Side-chain preferences of a minibinder against ribosomal protein bL21

The target was large ribosomal subunit protein bL21 from Actinomycetota: MYAVIKTGGKQSRVAQGQQLEVELLGRDIGDEVSFTPLLLVDGDTVVAAPTDLAGASVSARVLGESKGVKVRGFTYKNKSNQRKHWGHRQHYSTIEITSISTGS

The starting design was a 75-residue minibinder: SLAEFKKLSRDERIVATRMLIRKSIREIRMDTMNIIRMIRRGDSKEDVDQATFDLEVAIYRKIAAVVTQLRVINQ

Here is the predicted structure of the unmutated complex.
């Protein structure tokens, strides 16, 4: 059985125990998050109707971040090695799927 | 929305359902052509596979939406 979830505009197929990278969630390691699946597939059975999916959930645990930091500029008011955030920080969260619950 | 669909008359529901399937077919065709373009321009296998998977999910959900409307069209 697998579910489809959408995070950060990307659809991912997920199964229990799977790890994946998603957009930064702003959560601490060990936090649990949940998603309402877009689709559930179990063998030949496909659940796609919103009313049938409303009770379903995908649970995951945050394992950490998996992206480096991009530094774009400096301020020279003090001659120090201080790092300044001038551009984008591009971070991803790593999550582990802990359960997929079919609603009823 | 399904709630707004249920407020329509039966004849209006028929028209709305016909419009939904027409829109769905058009979108599937357009997404298919986009994937063909990705292949022709040499996009990576990963990108093509992702777009194909996204289309598969969309097809299932569009079919489910049409079937949901059909189930309530005579209610």
């Amino acid at each position: 059985m697998y579910a489809v979830i959408k995070t950060g505009g990307k659809q991912s197929r997920v199964a229990q125990g799977q790890q994946l990278e998603v957009e930064l969630l702003g959560r601490d390691i060990g936090d649990e998050v949940s998603f309402t699946p877009l689709l559930l597939v179990d063998g030949d059975t496909v659940v796609a109707a919103p009313t049938d999916l409303a009770g379903a959930s995908v649970s995951a645990r945050v394992l950490g971040e998996s992206k480096g930091v991009k530094v774009r500029g400096f301020t020279y008011k003090n001659k120090s090695n201080q790092r300044k955030h001038w551009g984008h920080r591009q971070h991803y969260s790593t999550i582990e799927i802990t359960s997929i619950s079919t609603g009823s | 929305s399904l709630a707004e669909f249920k407020k329509l008359s039966r004849d209006e529901r028929i028209v709305a359902t016909r419009m939904l399937i027409r829109k769905s077919i058009r979108e599937i065709r357009m997404d298919t052509m986009n994937i063909i373009r990705m292949i022709r321009r040499g996009d990576s296998k990963e990108d093509v596979d992702q777009a194909t998977f996204d289309l598969e999910v969309a097809i299932y959900r569009k079919i489910a939406a049409v079937v949901t409307q059909l189930r309530v069209i005579n209610q």

The site comprised target strands carrying Val4, Lys10 to Arg13, Leu38, Leu39 and Val46, and a loop at Ala48 and Ala49 leading into a short helix. The binder lay across it with its third helix, where every substitution fell. Nothing was measured: all structures and effects on binding were predicted by a model. Each step was built on and compared with the working design, the best sequence up to that point.

1. D54S with R61V was flagged for a large predicted loss of affinity. Binder Asp54 had hydrogen-bonded to target Gln11, while binder Arg61 had rested against target Leu38 and bonded to its backbone. The variant could not be placed reliably. Both side chains were shorter, and that of valine cannot donate a hydrogen bond, but their effects were not separated. The pair was discarded.

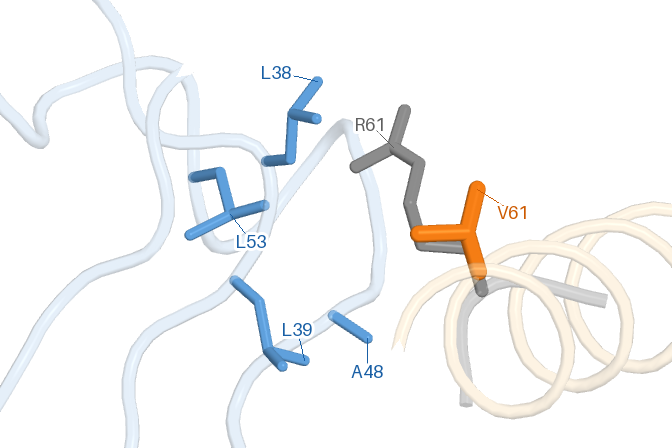
R61V is shown with the old side chain in gray, the new one in orange, and target Leu38, Leu39, Ala48 and Leu53 in blue. Each close-up shows one of several predicted models, with close polar atoms joined by dashes; a bond that most other predictions lack is treated as absent in the text.

2. In short, R61M was predicted to bind worse and was dropped. No dependable complex emerged. Methionine is long and flexible, like arginine, but offers no donor to the backbone of target Leu38, which suggested that length alone was insufficient.

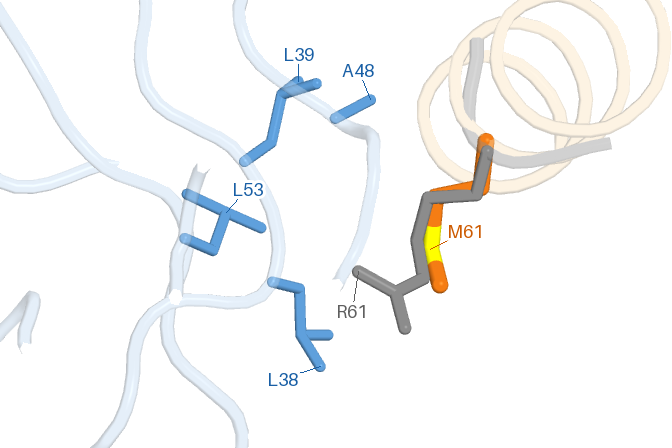
R61M is shown beside target Leu38, Leu39, Ala48 and Leu53.

3. Bearing R61E and A64I, the binder was expected to bind far less strongly, and neither was kept. Its placement was uncertain. Glutamate would be a poor partner for backbone carbonyls, and isoleucine might have crowded target Ala48 and Ala49, where binder Ala64 had fitted. Either could have contributed.

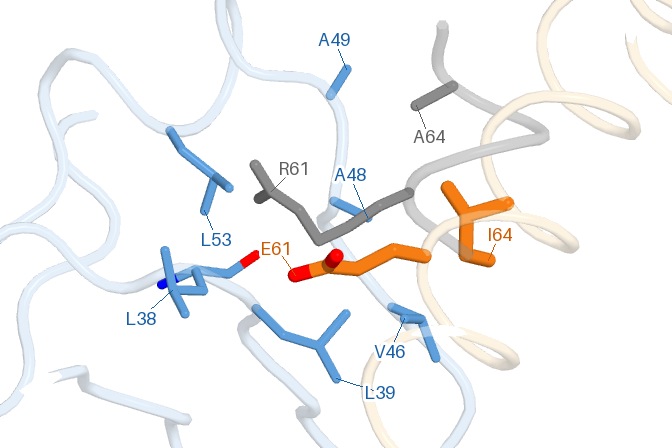
R61E and A64I appear with target Leu38, Leu39, Val46, Ala48 and Ala49.

4. The change to F53Y and D54S left the modelled hold much looser and was rejected. Binder Phe53 had covered target Val4 and Gln11 to Arg13. With no trustworthy structure, the cost of burying a tyrosine hydroxyl could not be distinguished from that of removing binder Asp54, a partner of Gln11.

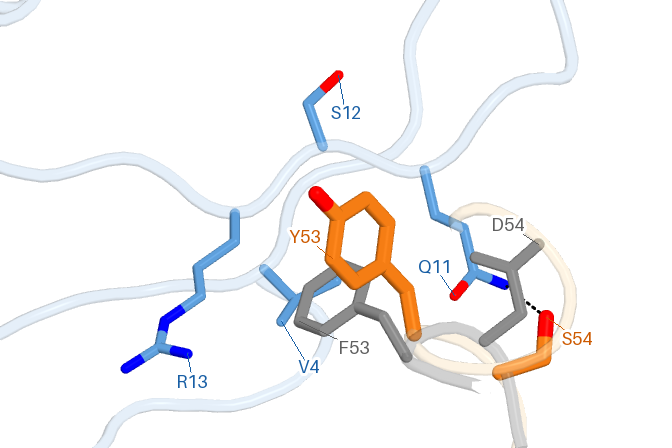
F53Y and D54S appear with target Val4, Gln11, Ser12 and Arg13.

5. Per the model, binding after R61K moved neither up nor down appreciably, so arginine stayed. Lysine gave up the packing against target Leu38 but bonded to the backbones of Leu38 and Ala48, and binder Glu56 gained a salt bridge to target Arg13. A long, positively charged donor appeared to suit the position.

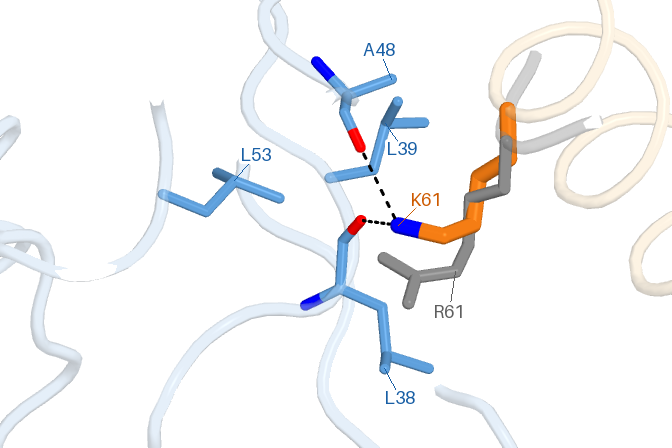
R61K is shown beside target Leu38, Leu39, Ala48 and Leu53.

6. R61F was flagged for a large computed loss of affinity and was set aside. The model found no convincing arrangement. A rigid ring cannot replace the hydrogen bond to the backbone of target Leu38, consistent with a need for a polar tip despite the surrounding leucines.

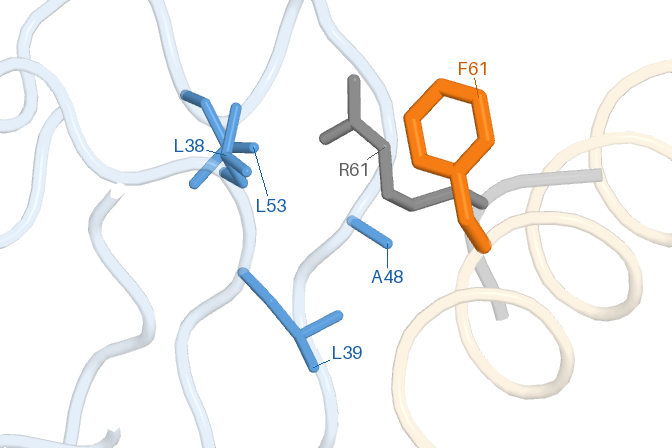
R61F is shown beside target Leu38, Leu39, Ala48 and Leu53.

7. The prediction for Y60W was better binding, and it entered the working design. Tryptophan lay against target Leu39 and Val46, just as tyrosine had. The partners being unchanged, the gain may have come from a broader ring covering these aliphatic side chains more fully.

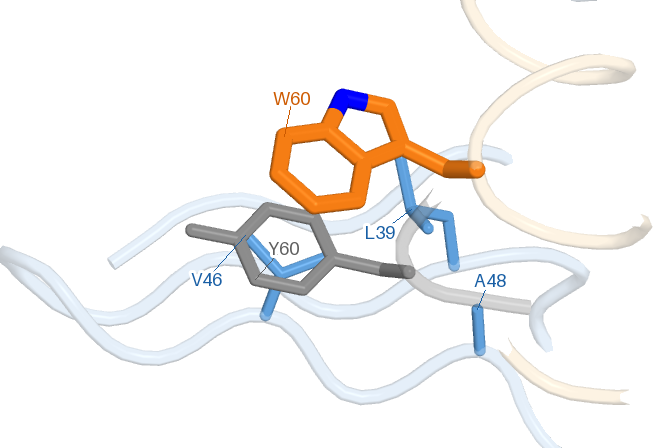
Y60W is drawn with target Leu39, Val46 and Ala48.

8. Bearing D54E, the binder was predicted to bind more strongly, and the substitution was carried forward. Aspartate had hydrogen-bonded to target Gln11; glutamate bonded to that residue's backbone and also packed against it, plausibly through the reach of its extra methylene. Binder Val57 shifted from target Gln11 to Leu39.

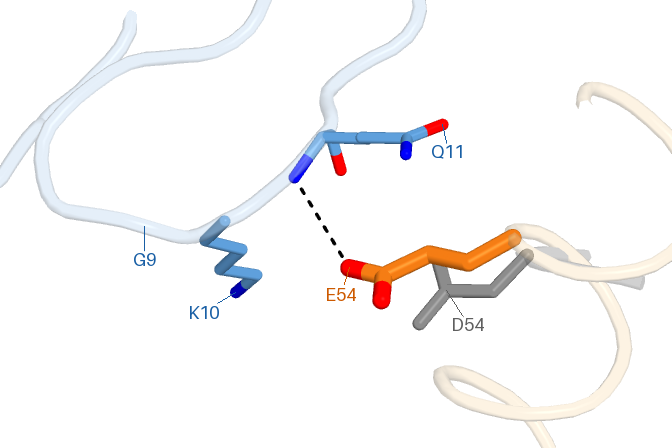
D54E is drawn with target Gly9, Lys10 and Gln11.

9. The change to A64G and T68D tightened the modelled hold, and both were adopted. Binder Ala64 had pressed on target Ala48 and Ala49, whereas glycine only grazed them and Pro50. Binder Thr68 had scarcely reached target Ala49 and Thr51, whereas aspartate packed against both and hydrogen-bonded to the side chain and backbone of Thr51. Binder Arg71 gained a salt bridge to target Asp52, binder Val57 moved from target Leu39 to Leu38, and binder Leu2 left Thr51. Removing a methyl may have let the carboxylate approach the start of the target helix, where backbone amides welcome negative charge, although neither substitution was tested alone.

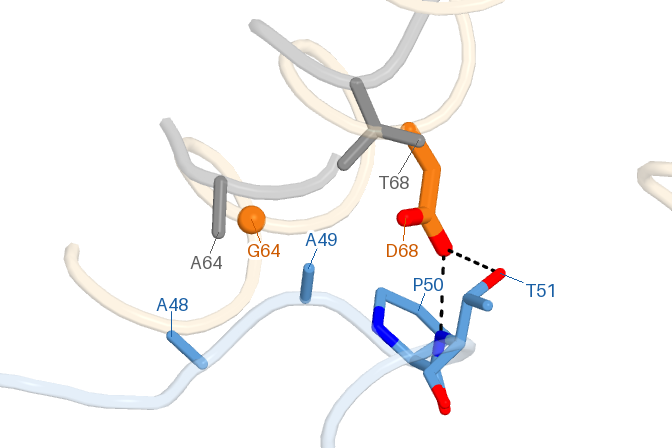
A64G and T68D appear with target Ala48, Ala49, Pro50 and Thr51.

10. Per the model, binding after R61K with G64A moved sharply downward, and the working design stood. Lysine bonded to the target backbone as in step 5, and alanine again met target Ala48 and Ala49. However, binder Asp68 lost target Ala49 and the Thr51 backbone bond, and binder Val57 lost target Leu38. The earlier tolerance of lysine cast suspicion on the restored methyl, though that result came from a different background.

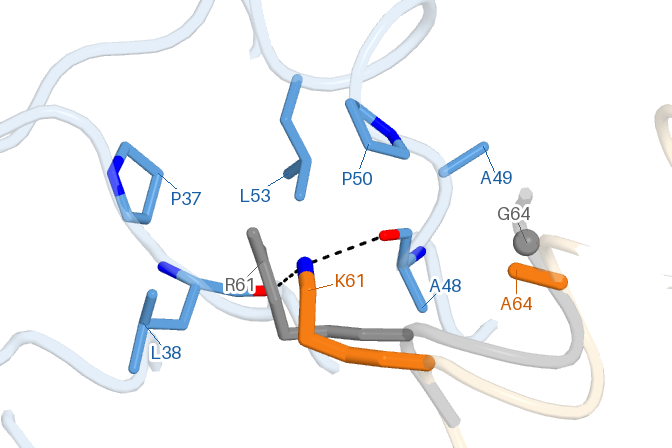
R61K and G64A appear with target Leu38, Ala48, Ala49 and Pro50.

11. R71K was flagged as making little difference to predicted affinity and was not retained. The salt bridge to target Asp52 dwindled to a glancing contact, binder Asp68 lost target Ala49, and binder Val57 gained target Leu39. The bridge apparently contributed little.

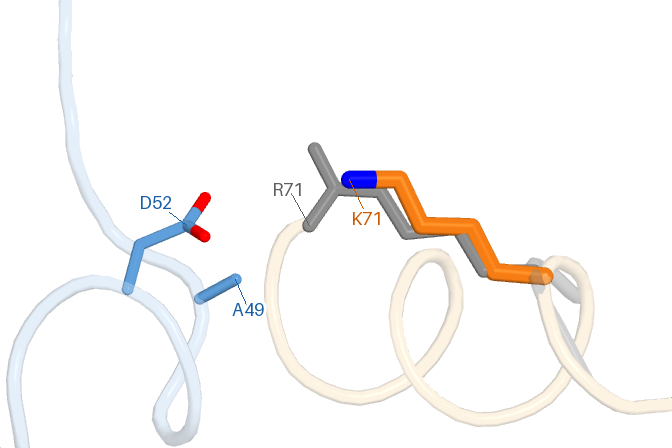
R71K is shown beside target Ala49 and Asp52.

12. In short, G64P was predicted to bind far worse and was rejected. Proline sat against target Ala48 and Ala49, but binder Asp68 and Val57 lost the same contacts as in step 10, including the bond to the target's Thr51 backbone. Added bulk probably held the chains apart, and proline may also have distorted the binder helix.

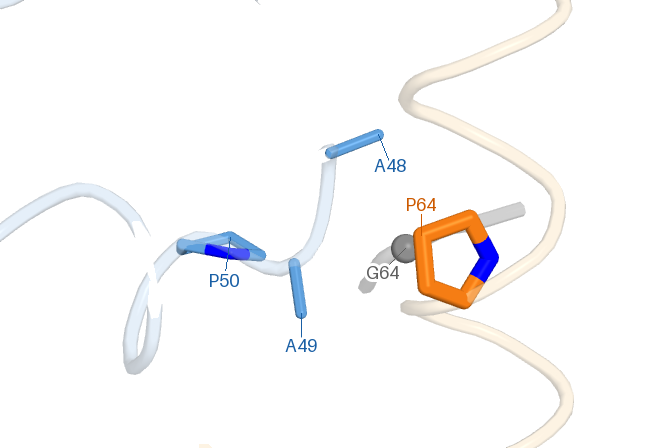
G64P is drawn with target Ala48, Ala49 and Pro50.

13. Bearing R71Q, the binder was expected to bind with about the same strength, so Arg71 remained. Glutamine made no lasting target contact, while binder Val57 and Ala65 picked up target Leu39 and Pro50, respectively. A positive charge opposite target Asp52 seemed dispensable.

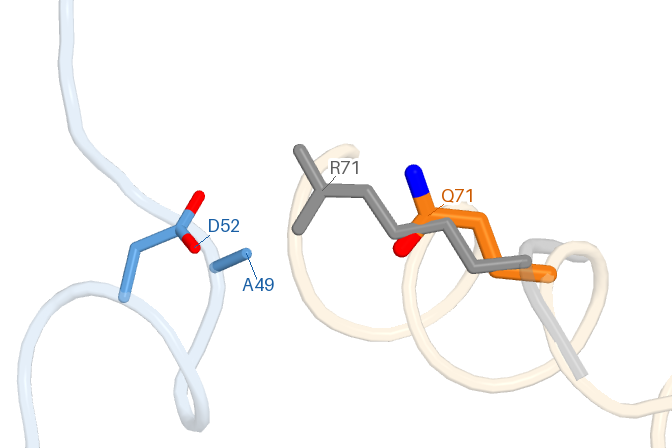
R71Q is shown beside target Ala49 and Asp52.

14. The change to R71M left the modelled hold much as before and was not adopted. Methionine found no stable partner in place of target Asp52; binder Ala65 gained target Pro50, and binder Asp68 lost target Ala49. Competition from water often makes salt bridges worth little, which may have applied here.

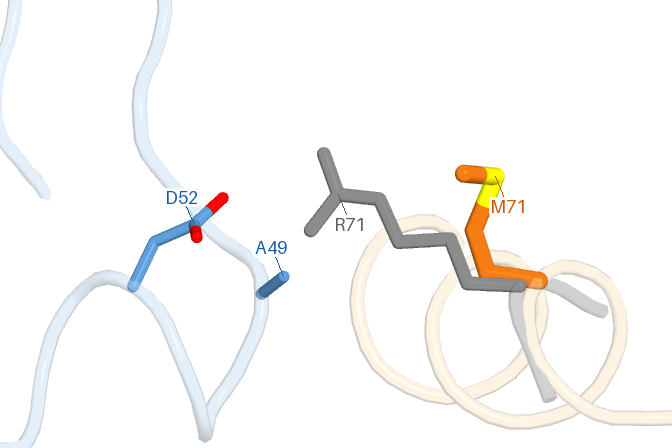
R71M is shown beside target Ala49 and Asp52.

15. Per the model, binding after G64W moved downward, and glycine was kept. Tryptophan lay on target Ala48 and Ala49, binder Ala65 reached target Pro50, and binder Val57 exchanged target Leu38 for Leu39. Binder Asp68 lost target Ala49, and binder Arg71 lost its salt bridge. Crowding was again a plausible cause. The bond to the target's Thr51 backbone survived, perhaps explaining why the penalty was milder than with proline.

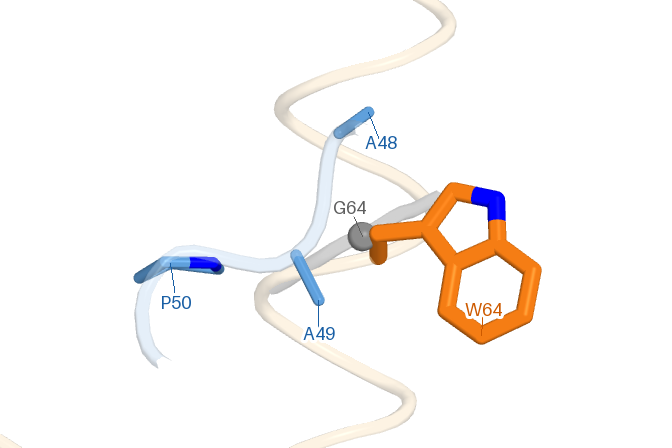
G64W is drawn with target Ala48, Ala49 and Pro50.

16. E54Y was flagged for a predicted loss of affinity and was dropped. Tyrosine preserved glutamate's packing and backbone bond with target Gln11. One turn away, however, binder Gln50 lost both its contact with target Lys10 and its own bond to the Gln11 backbone, suggesting that the ring had displaced its neighbour.

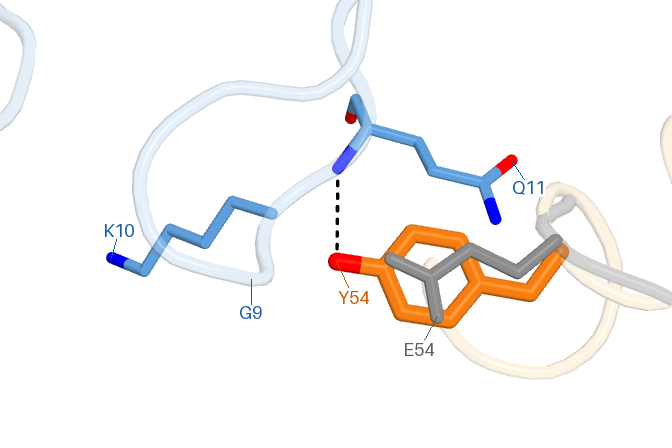
E54Y is drawn with target Gly9, Lys10 and Gln11.

17. The prediction for Q50F with E54Q was worse binding, and neither was kept. Both new residues merely brushed target Gln11, whose backbone their predecessors had bonded. Binder Phe53 lost target Ser12, while binder Val57 and Arg61 lost their packing and backbone bond, respectively, with target Leu38. The disturbance seemed to spread along the helix, but could not be assigned to either substitution.

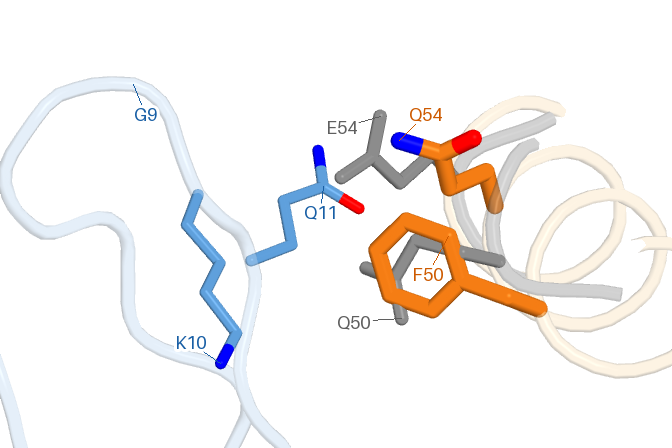
Q50F and E54Q appear with target Gly9, Lys10 and Gln11.

18. Bearing F53W, the binder was computed to bind less strongly, so phenylalanine stayed. Tryptophan retained target Val4 and Arg13 but lost Gln11 and Ser12. Binder Glu54 also lost its bond to the Gln11 backbone, and binder Val57 left target Leu38. The larger ring apparently fitted this strand surface less well.

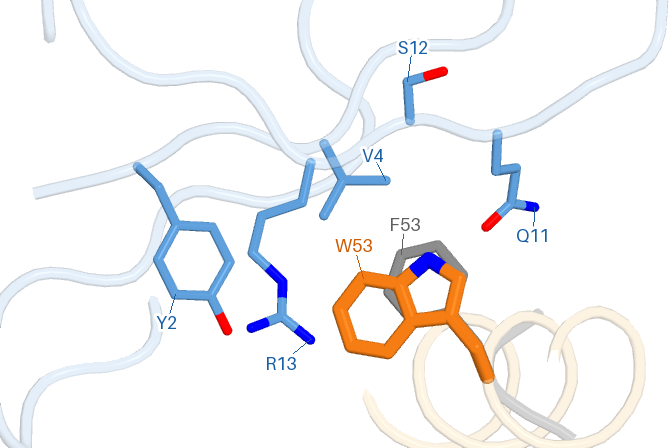
F53W is drawn with target Tyr2, Val4, Gln11, Ser12 and Arg13.

19. The change to R71V made the modelled hold neither clearly tighter nor looser, and the working design stood. Valine lost the bridge to target Asp52 and found no steady replacement. Binder Val57, Ala65 and Asp68 changed contacts just as in step 15, so those shifts alone did not explain the penalty for G64W.

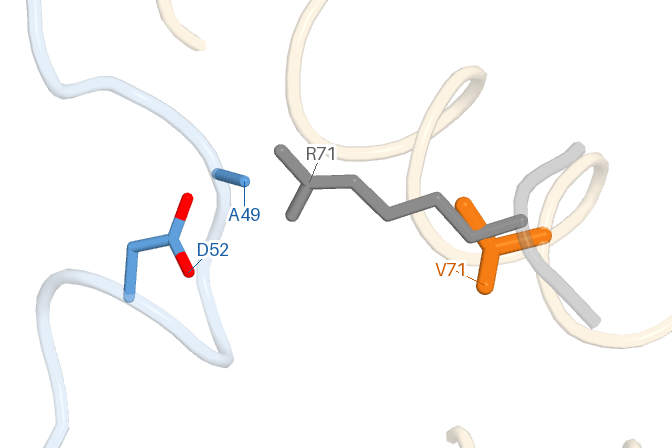
R71V is shown beside target Ala49 and Asp52.

The best design overall, reached in step 9, carried D54E, Y60W, A64G and T68D. Its interface was modelled with confidence, and it was predicted to bind far better than the start.

Its sequence was: SLAEFKKLSRDERIVATRMLIRKSIREIRMDTMNIIRMIRRGDSKEDVDQATFELEVAIWRKIGAVVDQLRVINQ

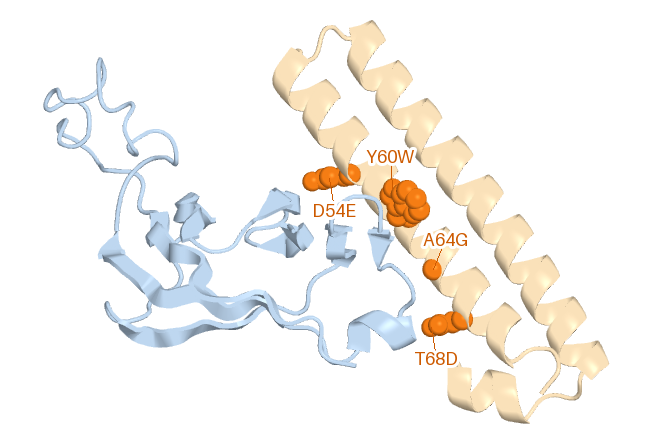
The final complex is shown with the target in pale blue, the binder in pale orange, and side chains that differ from the start as orange spheres.

The predictions favored a binder helix with a hydrophobic centre and hydrogen bonds to the target backbone along its length. At one end, binder Gln50 and Glu54 held the backbone of target Gln11, with glutamate preferred to aspartate or tyrosine. In the centre, binder Phe53 and Val57 covered target Val4, and tryptophan at position 60 suited target Leu39 and Val46. Position 61 called for a long cationic donor to the backbone of target Leu38. At the other end, binder Gly64 and Asp68 were favored as a pair beside target Ala49 and Thr51, whereas position 71 accepted every replacement tried. The predictions argued against nonpolar residues at binder position 61, bulk or proline at 64, and tryptophan at 53, and more generally against side chains that made their own contacts at the expense of a neighbour's bond to the target backbone.